User: The target is a rubrerythrin diiron-binding domain-containing protein from Thomasclavelia.

Target sequence: MEEYGLMILDNVGGMDSKVSTISQYMYNYIIIDDSFRELKTLFLDMAKDEMKHLNILMTLALTLNMNPRWWTCLNDQCCYWSPSYLNYSRQITNIIINALEMEYKMINKLLYQVNIIDDPKIISILNQIIYDNKKHITLLKKWETKLVR

Starting minibinder sequence: GKMTLKEIIKELKKAKKKIENEWLQFFIELLIAAAEDADDDDDDDDDDDDELEAIKFAIKFFKKMFKYSDDSNDKDYKLFDKALDLIEEALDS

Advisor: Both the structures of these complexes and their binding outcomes are computed predictions, not measurements.

User: What happens if the binder's Ala34 goes to Met and Phe61 to Asn?

Advisor: The predicted effect is negative, so the starting design remains the running best. Ala34, in the binder's second helix, touches target Ile30. Phe61, in the third, sits among the target's Val19, Ile22, Met51, Leu54 and Trp70. The variant has no reliable pose. Small, polar Asn seems a poor match for that hydrophobic pocket, though either mutation could be responsible.

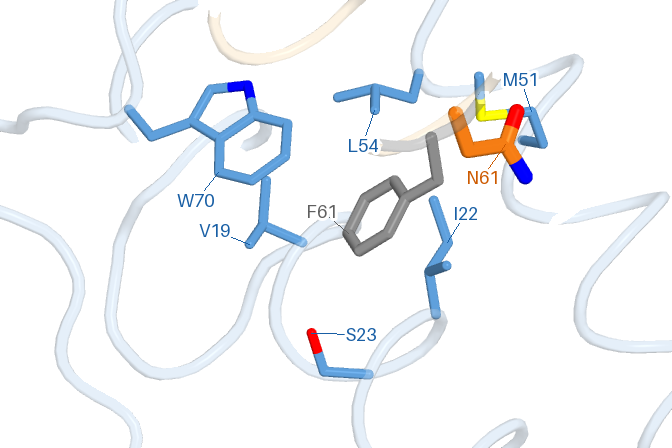
Phe61 to Asn, overlaid on the earlier pose, with the old side chain gray, the new one orange and target residues, including Val19, Ile22 and Trp70, blue. Throughout, dashed lines are the polar contacts of just the one model drawn; a bond that most other predictions lack is treated as absent in the text.

User: And Phe61 to His alone?

Advisor: This is predicted to diminish binding. The binder's placement becomes uncertain, so no new contacts can be described. His keeps a flat ring, but a smaller, more polar one, which probably suits the pocket less well.

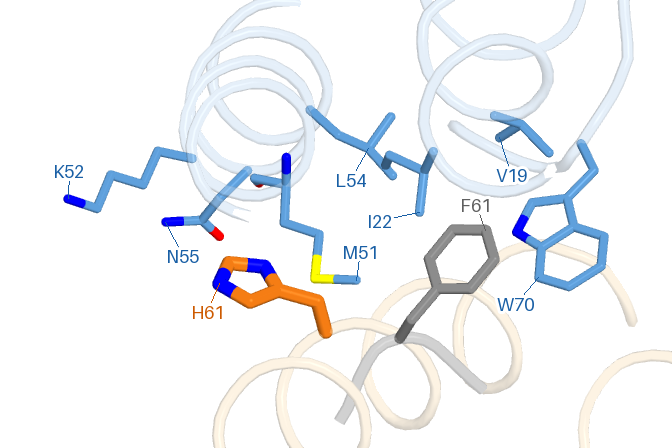
Phe61 to His, with target Ile22, Met51, Leu54 and Trp70.

User: What about Ser69 to His with Asp70 to Glu in the binder?

Advisor: The predicted effect is positive, and both mutations enter the running best. They lie in the loop after the third helix. Ser69 has no steady partner, whereas His69 rests against target Arg69. Asp70 has a salt bridge to that arginine and a hydrogen bond to target Tyr80, and Glu70 keeps neither. The new packing may outweigh those losses, but the two mutations cannot be separated.

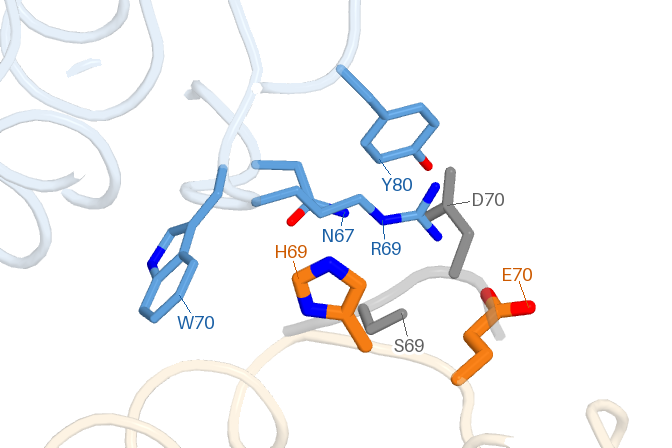
Ser69 to His and Asp70 to Glu, with target Arg69 and Tyr80.

User: How does the binder fare with Phe27 to Tyr, Leu30 to Asn, Tyr68 to Met and His69 to Lys?

Advisor: Predicted binding is greatly diminished. In the running best, Phe27 contacts the target's Trp70 and Trp81, Leu30 its Met26, Tyr27 and Ile30, Tyr68 its Met58 and Pro68, and His69 its Arg69. No dependable pose emerges for the variant. Added polarity on hydrophobic surfaces, or a positive Lys beside an arginine, could each contribute.

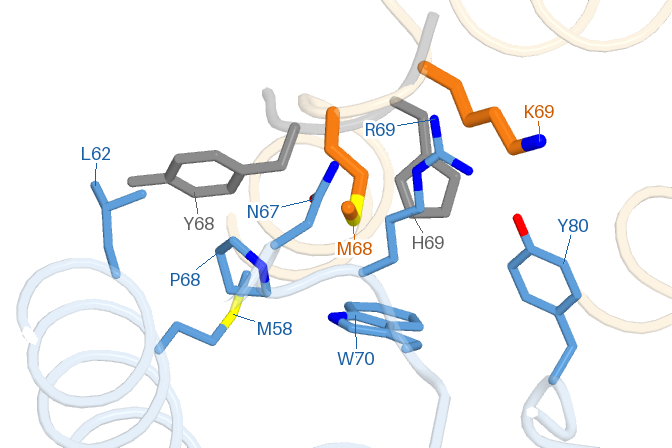
Tyr68 to Met and His69 to Lys, overlaid on the earlier pose, with target Met58, Pro68 and Arg69.

User: What does the binder's Phe61 to Tyr do?

Advisor: Its predicted effect is negative. Like Phe in the running best, Tyr packs against the target's Ile22, Met26, Met51, Leu54 and Trp70, and it adds hydrogen bonds to target Ser23 and the backbone of Val19. The contacts alone don't explain the loss. Perhaps those bonds fail to repay the cost of taking a hydroxyl out of water.

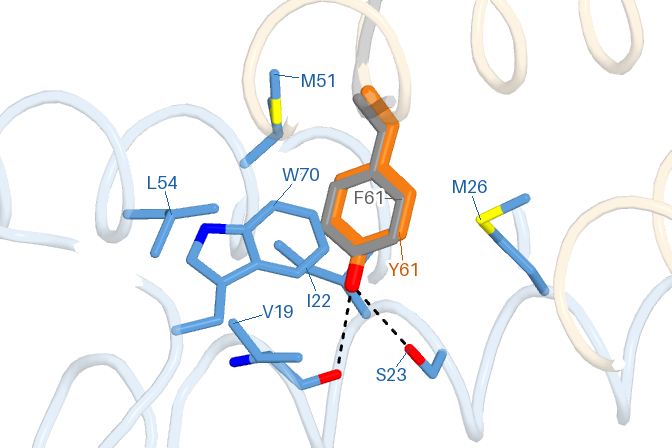
Phe61 to Tyr, with target Val19, Ser23, Met51 and Trp70.

User: Suppose the binder takes Glu51 to Ser, Phe62 to Tyr, Met65 to Asp and Glu70 to Arg?

Advisor: The predicted effect is strongly negative. Beforehand, Glu51 forms a salt bridge with target Arg37 while lying near the like-charged Asp34. Phe62 touches target Met26, Met65 touches target Trp70, and Glu70 has no regular partner. The variant's pose is unresolved. Putting charged Asp against a tryptophan is a plausible cost, though it is not isolated.

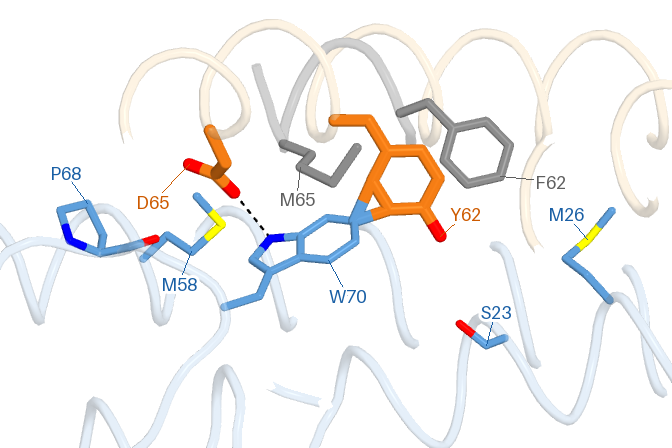
Met65 to Asp and Phe62 to Tyr, with target Met26 and Trp70.

User: What about the binder's Phe26 to Leu and Tyr68 to Phe?

Advisor: The pair is predicted to diminish binding. Phe26, in the second helix, reaches the target's Trp81, Pro83, Leu86 and Tyr88, while Leu reaches only target Tyr27. Phe68 keeps the contacts with target Met58 and Pro68 and adds packing and a backbone hydrogen bond with Arg69. Elsewhere, binder Phe27 loses target Trp70, binder Leu30 loses target Tyr27, and binder Asp37 eases away from the like-charged target Asp34. The lost packing suggests position 26 as the likelier cause.

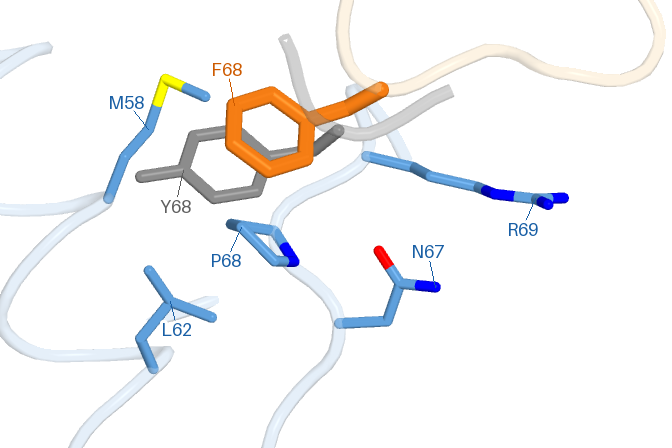
Tyr68 to Phe, with target Met58, Pro68 and Arg69.

User: And Leu30 to Val in the binder?

Advisor: This has a large negative predicted effect. Leu30 lies against the target's Met26, Tyr27 and Ile30, and with Val the complex has no convincing arrangement. Val is also hydrophobic, but it is shorter and less favorable in a helix, so reach and shape probably matter here.

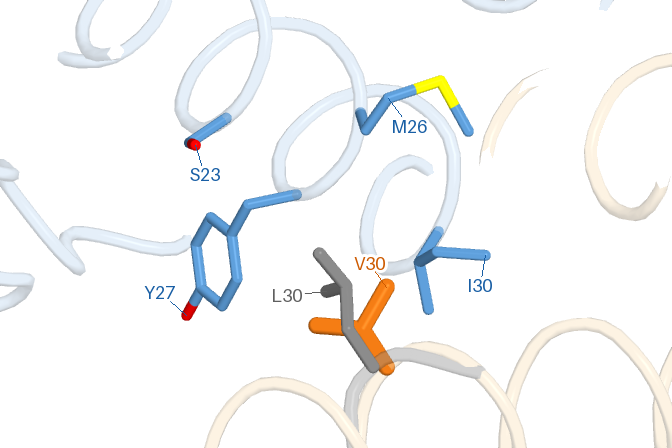
Leu30 to Val, with target Met26, Tyr27 and Ile30.

User: What comes of the binder's Asp50 to Glu?

Advisor: It is predicted to boost binding, and Glu50 joins the running best. Asp50, in the third helix, has just a salt bridge to target Arg37 at this stage. Glu keeps it, hydrogen bonds to the target's Tyr29 and Thr41, and packs against both of them and Leu44. The extra methylene apparently brings the same charge within reach of more partners.

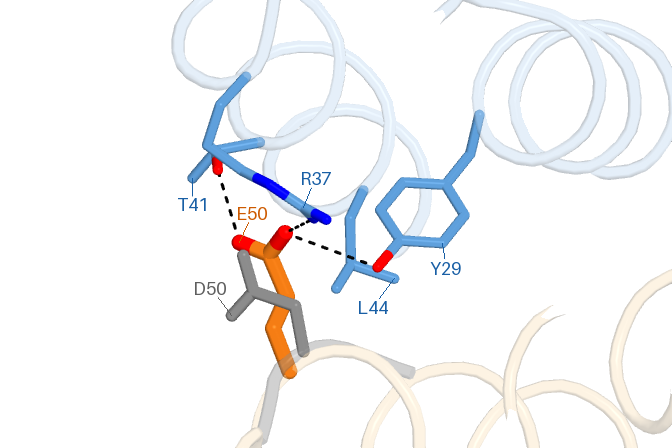
Asp50 to Glu, with target Tyr29, Arg37, Thr41 and Leu44.

User: How about Phe27 to Tyr with Phe61 to Met on the binder?

Advisor: Together they are predicted to diminish binding sharply. Both phenylalanines touch target Trp70, with Phe27 also meeting Trp81 and Phe61 filling its pocket. The variant cannot be placed reliably. A hydroxyl beside the tryptophans or a flexible chain replacing a rigid ring could be the cause.

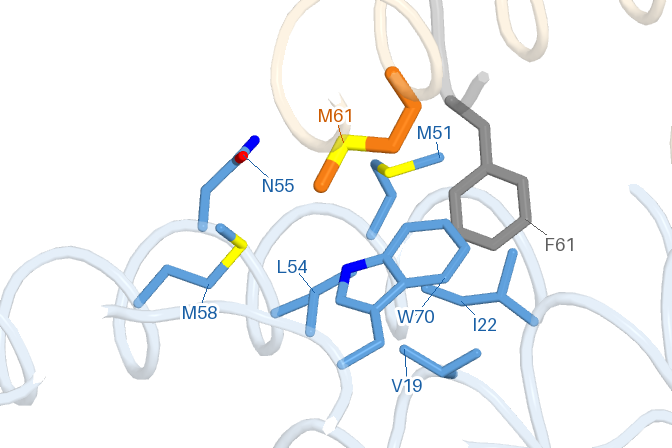
Phe61 to Met, with target Ile22, Met51, Leu54 and Trp70.

User: What does Phe61 to His do in the current running best?

Advisor: The predicted effect is negative again, this time by a wide margin. Phe61 still contacts the target's Val19, Ile22, Met51, Leu54 and Trp70, and His again leaves the pose in doubt. The mutations adopted elsewhere do not seem to make a polar ring acceptable here.

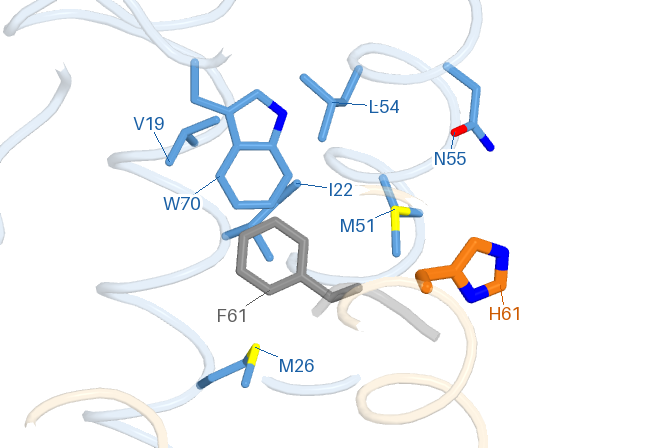
Phe61 to His, overlaid on the earlier pose, with target Val19, Ile22, Met51 and Trp70.

User: And the binder's Glu22 to Arg, Glu50 to Met, Lys60 to Arg and Tyr68 to Glu?

Advisor: This set is predicted to diminish binding greatly. In the running best, Glu22 touches target Pro83 and Lys60 grazes target Met51. Tyr68 lies along the target's Met58, Leu62, Pro68 and Arg69. The variant yields no trustworthy pose. Met cannot reproduce the salt bridge and side-chain hydrogen bonds of Glu50, and Glu68 would put charge on a largely nonpolar patch, but the cost cannot be assigned to one mutation.

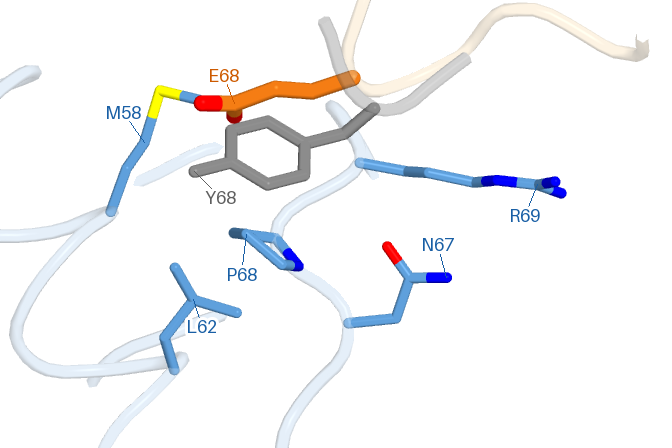
Tyr68 to Glu, overlaid on the earlier pose, with target Met58, Leu62, Pro68 and Arg69.

User: What about the binder's Phe61 to Ile?

Advisor: The predicted effect is strongly negative. The packing of Phe against target Ile22, Trp70 and their neighbors gives way to an uncertain pose. Since Ile is nonpolar, hydrophobicity alone seems insufficient. Taken with His and Tyr, this suggests the pocket prefers a ring that is both broad and nonpolar.

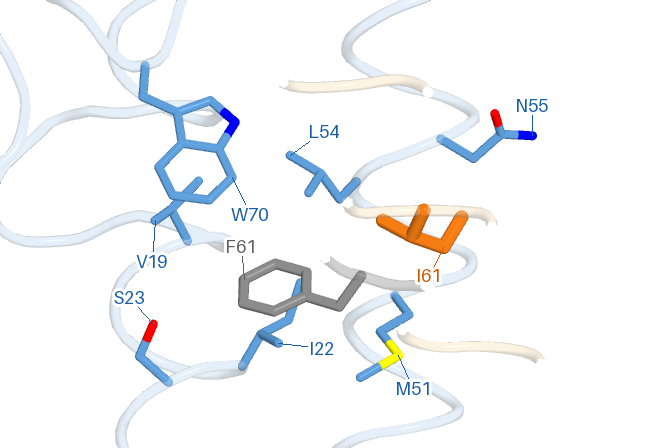
Phe61 to Ile, with target Val19, Ile22, Leu54 and Trp70.

User: And its Phe57 to Met?

Advisor: Here predicted binding is much diminished. Phe57, one helical turn before Phe61, nestles among the target's Ile22, Met26, Ala47, Lys48 and Met51. With Met, no clear binding arrangement appears. A slimmer, more flexible chain probably fills this site less well than the ring.

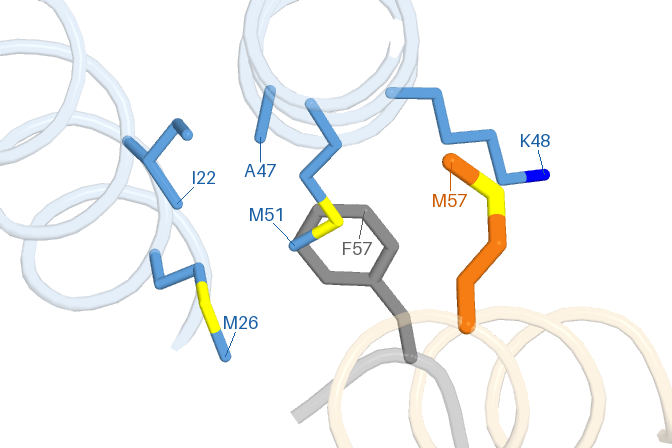
Phe57 to Met, with target Ile22, Met26, Ala47, Lys48 and Met51.

User: What happens with the binder's Trp23 to Met and Asp47 to Tyr?

Advisor: They are predicted to boost binding greatly, and both pass into the running best. Trp23, in the second helix, contacts the target's Trp70, Tyr80, Trp81 and Pro83 and hydrogen bonds to the Trp81 backbone. Met keeps only the packing with Trp81. Position 47, in the third helix, has no steady target contact before or after. The contacts don't explain the gain, and neither mutation can be credited alone.

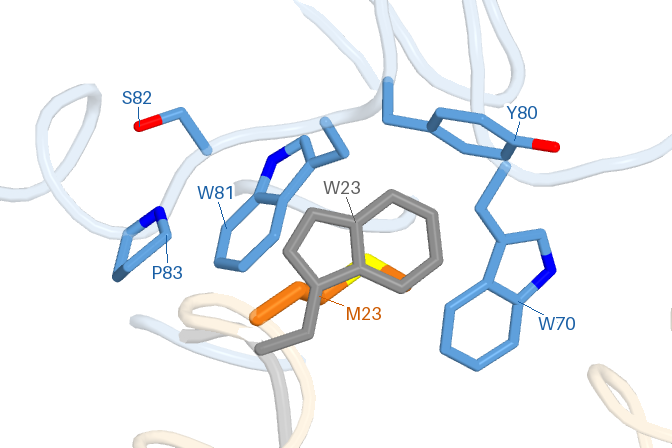
Trp23 to Met, with target Trp70, Tyr80, Trp81 and Pro83.

User: How about Asp37 to Lys, Glu51 to Leu, Ala58 to Met and Tyr68 to Thr in the binder?

Advisor: The predicted effect is positive, and all four are carried forward. Asp37 pairs with target Lys40, whereas Lys37 forms a salt bridge with target Asp34 but sits near the like-charged Lys40. Leu51 removes a negative charge near that same aspartate and brushes the target's Tyr29 and Ile30. Met58 packs against target Met26, which Ala only skims. Thr68 keeps target Met58 and Pro68, loses Leu62, and trades a backbone hydrogen bond to Arg69 for packing against it.

Elsewhere, binder Asp44 gains a salt bridge to target Arg37, and binder Tyr47 now packs against and hydrogen bonds to target Asp34. Better charge matching and fuller packing may both help.

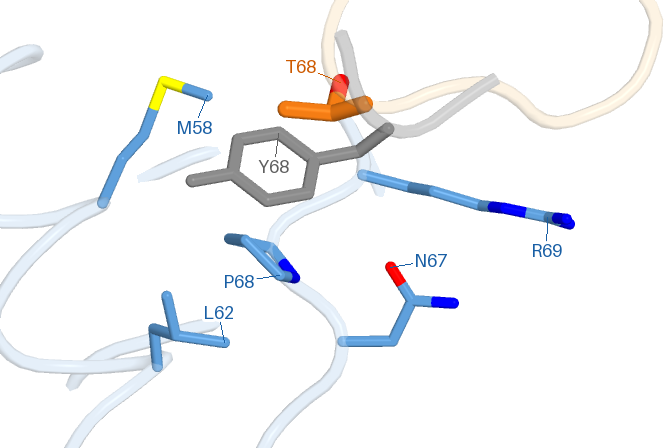
Tyr68 to Thr, with target Met58, Leu62, Pro68 and Arg69.

User: Which design is best overall?

Advisor: That latest variant, which has a confidently modeled interface and is predicted to bind far better than the start.

Its sequence is: GKMTLKEIIKELKKAKKKIENEMLQFFIELLIAAAEKADDDDDDDDYDDELLEAIKFMIKFFKKMFKTHEDSNDKDYKLFDKALDLIEEALDS

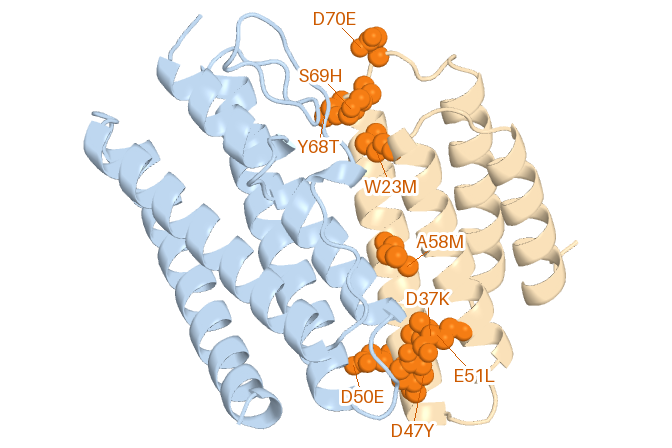
The whole final complex, with the target pale blue, the binder pale orange and side chains that differ from the start as orange spheres.

User: What does this target want from a binder?

Advisor: The predictions favor a closely fitted hydrophobic face on two helices. Single mutations support binder Phe61 in the pocket around target Val19, Ile22, Leu54 and Trp70, binder Phe57 beside target Met26 and Met51, and binder Leu30 against target Tyr27 and Ile30. Binder Phe26 and Phe27 near target Trp81 also look worth keeping, though they change only alongside other mutations.

At the polar edge, the predictions favor Glu at binder position 50, long enough to reach target Tyr29 and Thr41. With less certainty, they favor binder Lys37 and Tyr47 facing target Asp34, a neutral residue at 51, Met at 23 and 58, and Thr68 and His69 near target Arg69.

They disfavor shrinking the core side chains, replacing the rings at 57 and 61 with aliphatic chains, and adding polarity at 61, even when it brings new hydrogen bonds.